Client: Which surface of the bacterial mitomycin resistance protein does this minibinder cover?

Target: MAESTRRLGDLISIGPAMLRDFELLRIRSVVQLARQNPERMYSTLNRLTGKRQDPCVLDTFCAAVAQAKNPRLPAEQCAWWYWSKKRKTGKK

Starting binder: EEEILRLFERDTGDFLKHIIEQEPDEDQIRFFLDRNLRSYAERGFAGLYRRARRFLLRLLRRR

Folding the sequences together gives this model.
């Protein structure tokens, strides 16, 4: 049963630090994550922690939400640095 | 915990391949070290963290 359902820790780019961020944001499932907006997640996290997070945190949120929306997302787009490159080139 | 080690090895390998194939990006390297790798050090993989950190910082100094 669990093998056919992805957990947040099953997502590529998502390690212990990001899982802790999801807990702060009260995101507990892949289904819930699929409904999130990465930019709002980033701004909310900044507010909750009282400091501006590294922009690559936003990139990681983008990778996570994309994976949540598409279980067959190409591996290249699962990597947070793919989204970092898109952000830095002005493409979204 | 074996799953965490697998994730560490995959993430590090993928990131190193990315760095080698692209121009080094200081922001990406710093984020990876300070956020991703450090979280693994906090979970008992400090030796792996220190070795990866040394290598990545050497790449930044090469610029």
């Amino acid at each position: 049963m669990a093998e056919s359902t992805r957990r947040l820790g099953d997502l590529i780019s998502i390690g212990p630090a990001m899982l802790r961020d999801f807990e702060l944001l009260r995101i507990r499932s892949v289904v819930q994550l699929a409904r999130q907006n990465p930019e709002r997640m980033y701004s909310t996290l900044n507010r909750l922690t009282g400091k501006r997070q590294d922009p690559c945190v936003l990139d990681t949120f983008c990778a996570a939400v994309a994976q949540a929306k598409n279980p067959r997302l190409p591996a290249e787009q699962c990597a947070w640095w793919y989204w970092s490159k898109k952000r830095k080139t002005g493409k979204k | 915990e074996e799953e965490i080690l697998r994730l560490f090895e995959r993430d590090t390998g993928d990131f190193l391949k990315h760095i080698i194939e692209q121009e080094p990006d200081e922001d990406q390297i710093r984020f990876f070290l300070d956020r991703n790798l450090r979280s693994y050090a906090e979970r008992g993989f400090a030796g792996l963290y220190r070795r990866a950190r040394r290598f990545l910082l050497r790449l930044l100094r090469r610029r």

Consultant: It covers the target's Trp80 and Trp81, a patch around Cys56 and Val57, and a stretch around Pro16, with charged residues nearby. The structures are computed, and each change's effect is inferred from those predictions rather than measured.

Client: True or false: changing the starting binder's His18 to Asn affects binding very little.

Consultant: False; predicted binding deteriorates. His18 rests against target Trp81, and with Asn the binder has no reliable placement. A ring probably suits that tryptophan better than a small amide.

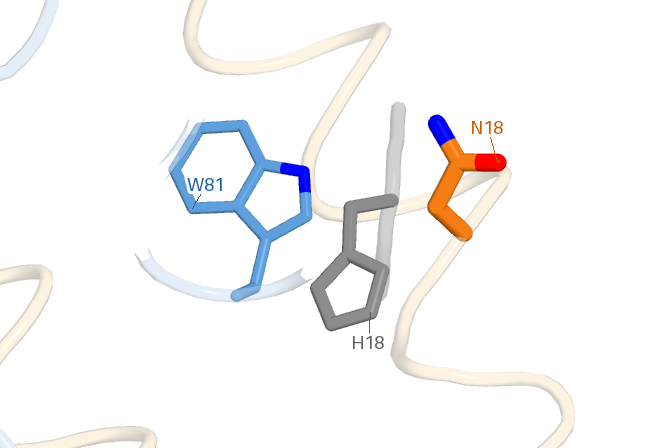
Binder His18 to Asn beside target Trp81, with the old side chain gray, the new one orange and target residues blue. Each close-up shows one of several predicted models, with close polar atoms joined by dashes; the text goes by what most predictions agree on, which may be fewer bonds.

Client: Should Phe31 to Asn with Tyr40 to Arg go into affinity maturation?

Consultant: No; predicted binding falls sharply. Binder Phe31 nestles among target Asp54, Cys56, Val57 and Trp80, while binder Tyr40 covers target Pro16. Making both polar leaves no dependable pose, though neither can be blamed alone.

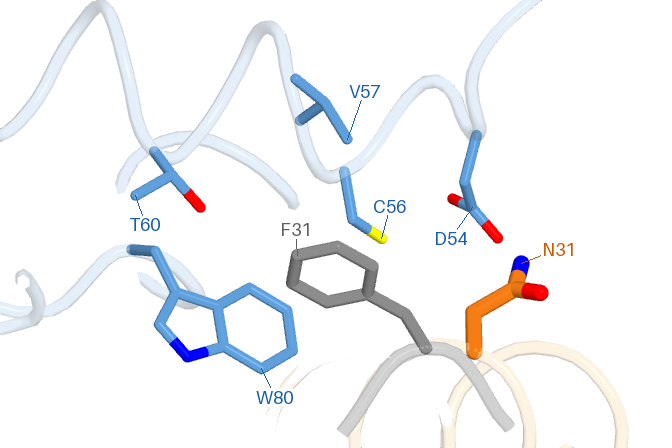
Phe31 to Asn, overlaid on the earlier pose, near target Cys56, Val57 and Trp80.

Client: Characterise the outcome of Arg30 to Glu with Phe31 to Trp.

Consultant: Greatly impaired binding is predicted, with an uncertain pose. Arg30 has no stable target contact, so I suspect Trp is too bulky for Phe31's site, but the charge reversal could also matter.

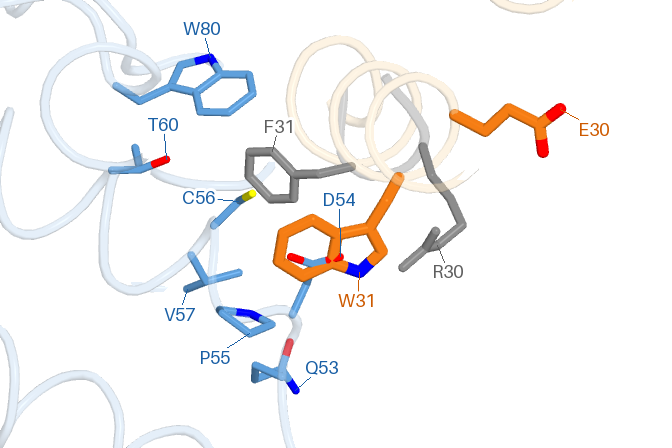
Phe31 to Trp and Arg30 to Glu, overlaid on the earlier pose, near target Asp54, Cys56 and Trp80.

Client: Does Arg35 to Asp compromise recognition?

Consultant: Yes, severely, in the prediction. Arg35 forms a salt bridge with target Asp21, and the variant finds no convincing pose. Setting acid against acid probably turns attraction into repulsion.

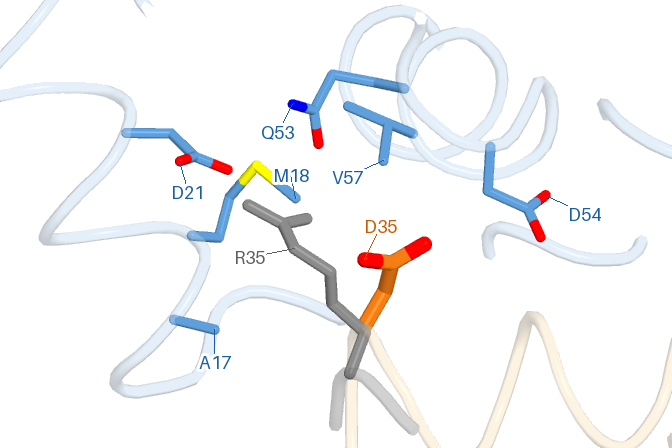
Arg35 to Asp, overlaid on the earlier pose, near target Asp21 and Gln53.

Client: Help me understand how Asp27 to Glu affects recognition.

Consultant: Predicted recognition is essentially the same, so the start remains the running best. The longer Glu keeps the salt bridge to target Lys88, adds one to Arg87 and touches Cys56. It also approaches the target's acidic Asp54 and Asp59, perhaps cancelling those gains.

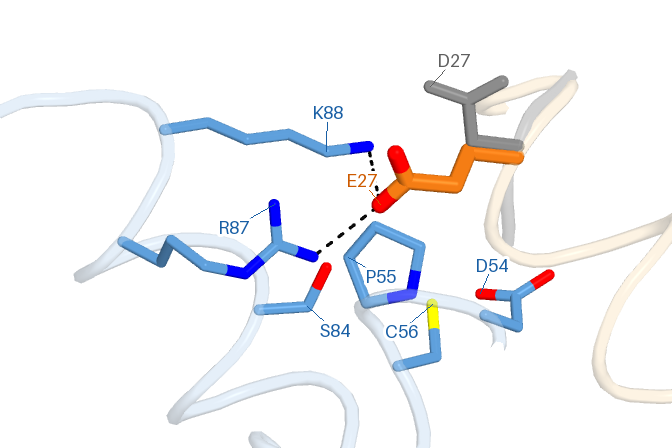
Asp27 to Glu near target Asp54, Arg87 and Lys88.

Client: True or false: Arg43 to Glu changes binding very little.

Consultant: False; predicted binding improves greatly. Arg43 puts a positive charge beside target Arg20. Glu makes a salt bridge there while still lying against target Pro16, so attraction likely replaces repulsion. This becomes the running best.

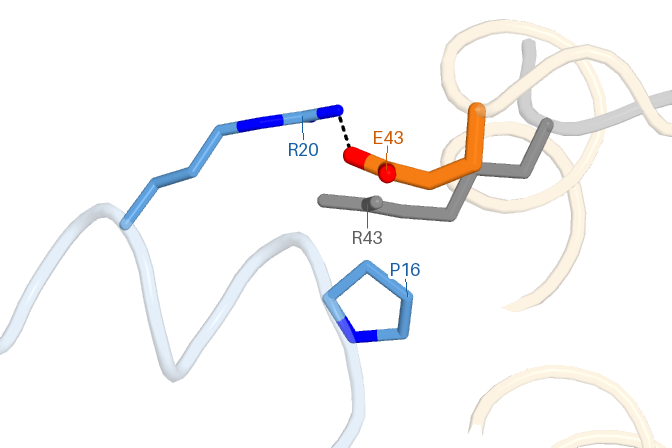
Arg43 to Glu beside target Pro16 and Arg20.

Client: Should Asn36 to Gln with Leu59 to Ile go forward?

Consultant: Yes; predicted binding improves, and both join the running best. Asn36 only grazes target Ser13 and Trp80, whereas the longer Gln hydrogen-bonds to Ser13's backbone and meets target Met18. Binder Arg35 also gains a hydrogen bond to target Gln53. Neither Leu59 nor Ile steadily contacts the target, making Gln the likelier contributor, though the trial cannot separate them.

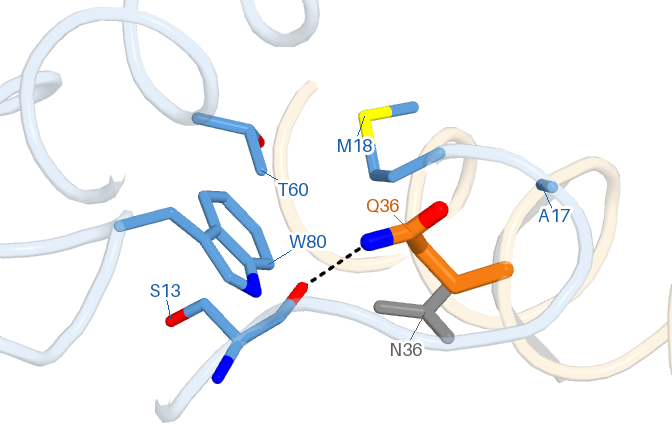
Asn36 to Gln near target Ser13 and Met18.

Client: Characterise the outcome of Leu7 to Tyr with Arg10 to Gln.

Consultant: Much weaker predicted binding. Tyr gains contact with target Gly9 and Leu19, where Leu only skims the surface. But Arg10 hydrogen-bonds to the target backbone at Gly9, Leu11 and Ile14 and leans on Ile12, while Gln merely brushes Ile12. Losing that network probably outweighs the added packing.

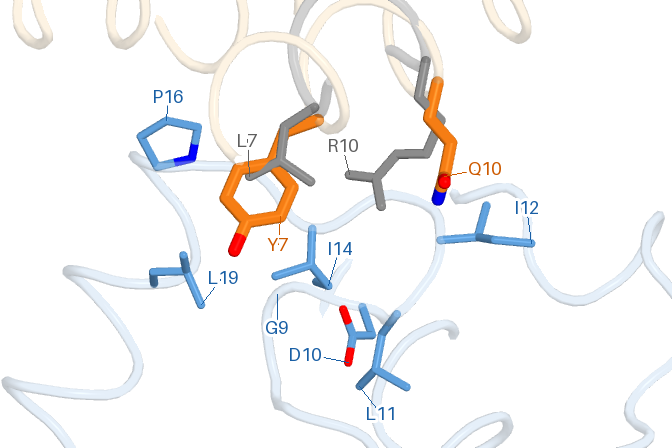
Arg10 to Gln and Leu7 to Tyr near target Gly9, Ile12 and Leu19.

Client: Does Asp27 to Glu with Ser39 to Ala compromise recognition?

Consultant: Yes, predicted recognition suffers badly. Glu again sits among both acidic and basic target residues. Ala still touches target Ala17 but loses serine's hydrogen bond to its backbone and the contact with target Pro16. Binder Gln36 also loses its bond to target Ser13. Either change could be responsible.

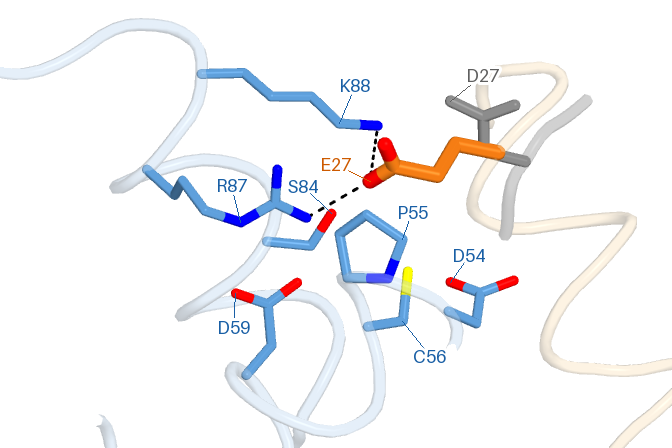
Asp27 to Glu near target Asp54, Asp59, Arg87 and Lys88.

Client: I wonder what Gln28 to Trp does to recognition.

Consultant: It is expected to suffer greatly. Gln28 lies against target Trp80 and hydrogen-bonds to target Ser84. Trp yields no trustworthy pose, perhaps because its large ring cannot reproduce that compact polar fit.

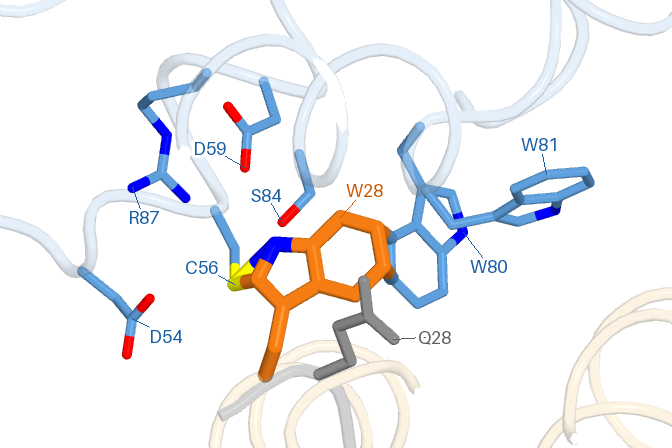
Gln28 to Trp near target Trp80 and Ser84.

Client: True or false: Glu3 to Asp with Phe15 to Trp changes binding very little.

Consultant: False; modelled binding deteriorates sharply. The shorter Asp loses Glu3's salt bridge to target Arg7. Trp contacts target Trp80 and Trp81, as Phe does. The lost bridge is a plausible cause, but the larger ring may also fit less well.

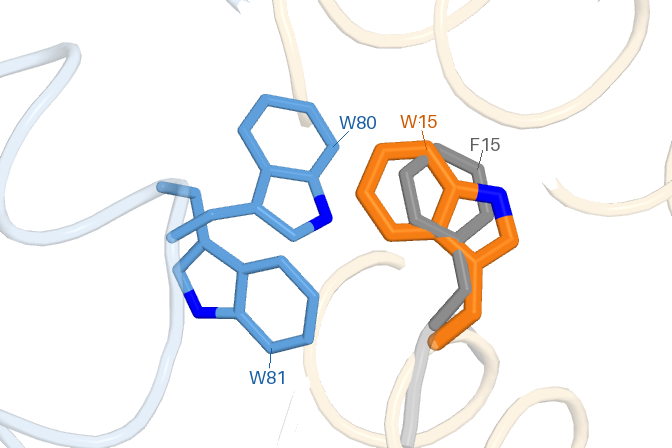
Phe15 to Trp beside target Trp80 and Trp81.

Client: Should Phe31 to Leu with Glu43 to Arg be adopted?

Consultant: No; predicted binding drops steeply, with no settled pose. Arg undoes the favorable pairing with target Arg20, and Leu removes the ring lying against target Val57 and Trp80. Leu's own cost remains unknown.

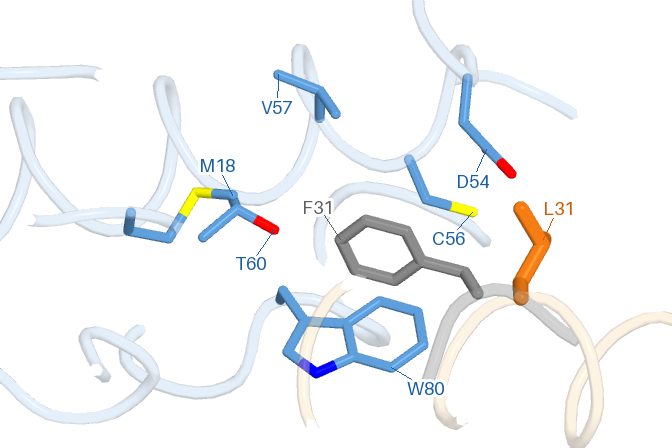
Phe31 to Leu, overlaid on the earlier pose, near target Cys56, Val57 and Trp80.

Client: Characterise the outcome of Asp14 to Glu with Asp34 to Thr.

Consultant: Strongly impaired binding is predicted. Glu settles against target Trp81, which Asp14 hardly reaches, and binder position 34 has no lasting contact either way. Binder Glu3 now sits near the target's like-charged Asp10, but the contacts don't clearly explain so large a loss.

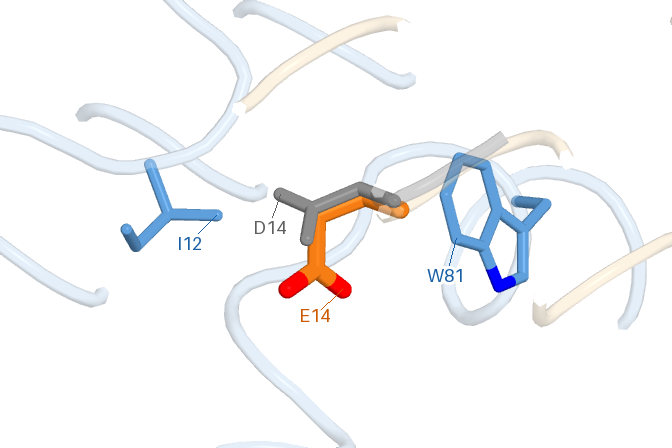
Asp14 to Glu near target Ile12 and Trp81.

Client: Does Asp27 to Glu alone compromise recognition in the running best?

Consultant: Yes, heavily, by prediction. Its contacts match those in the starting background, where it is neutral, so they don't explain the difference. Tolerance apparently depends on the surrounding sequence. This change could also account for the loss in the Ser39 to Ala trial.

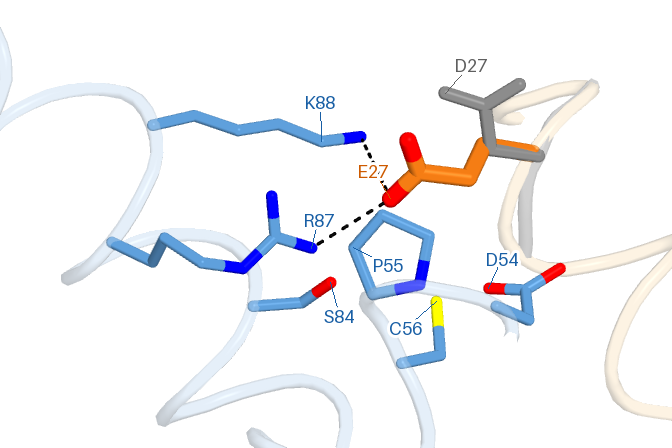
Asp27 to Glu near target Cys56, Arg87 and Lys88.

Client: Help me understand the effect of Tyr40 to Phe.

Consultant: Predicted recognition suffers greatly. Both rings rest on target Pro16, so the contacts offer no explanation. The hydroxyl, their only difference, seems to matter.

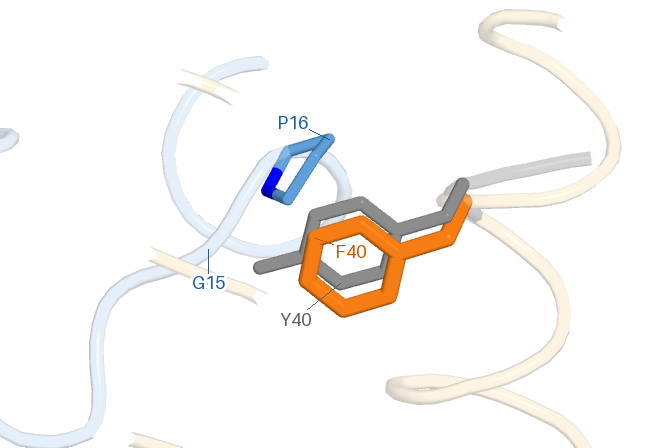
Tyr40 to Phe beside target Gly15 and Pro16.

Client: True or false: Asp11 to Glu with His18 to Tyr changes binding very little.

Consultant: False; predicted binding improves, and both are kept. Tyr retains histidine's contact with target Trp81 and reaches target Lys85, consistent with a ring suiting this spot. Glu lightly touches target Ser13, Gly15 and Pro16, where Asp brushes only Gly15. Binder Arg6 and Leu7 gain contacts around target Gly9, while binder Gln36 loses its hold on target Ser13 and Met18. Neither change earns the credit alone.

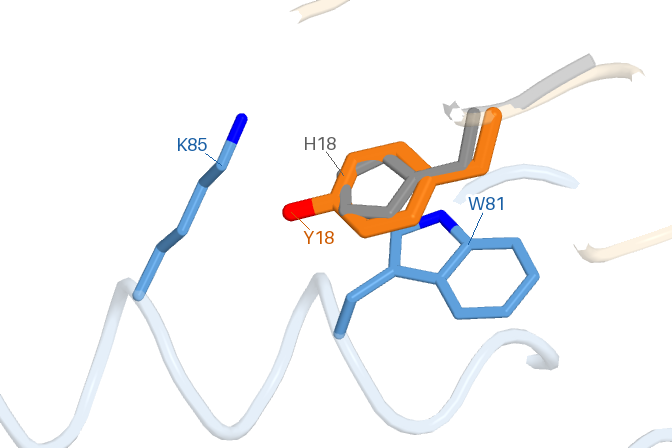
His18 to Tyr beside target Trp81 and Lys85.

Client: Which design is best overall?

Consultant: The one combining Asp11 to Glu, His18 to Tyr, Asn36 to Gln, Arg43 to Glu and Leu59 to Ile. It has a confidently modelled interface and is predicted to bind far better than the start.

Its sequence: EEEILRLFERETGDFLKYIIEQEPDEDQIRFFLDRQLRSYAEEGFAGLYRRARRFLLRILRRR

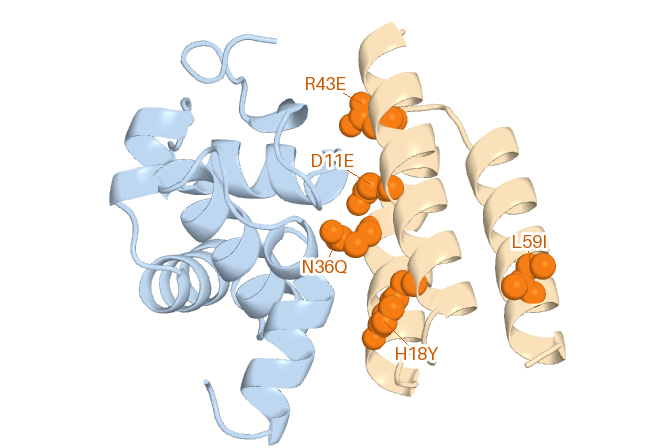
The final complex, with the target pale blue, the binder pale orange and side chains that differ from the start as orange spheres.

Client: What does this target want from a binder?

Consultant: The predictions favor complementary charges, most clearly binder Glu43 facing target Arg20 and binder Arg35 facing target Asp21. They favor aromatic binder residues: Phe15, Tyr18 and Phe31 around the target's Trp80 and Trp81, and Tyr40, with its hydroxyl, on target Pro16. For hydrogen bonds, they favor binder Gln28 at target Ser84 and probably binder Arg10 along the target backbone.

They argue against like charges at those pairings and, in the binder, Asn at 18, Trp at 28, Phe at 40 and lengthening Asp27 in the improved design. Keeping binder Glu3, Arg10, Phe15 and Phe31 looks prudent, though that evidence comes only from paired changes.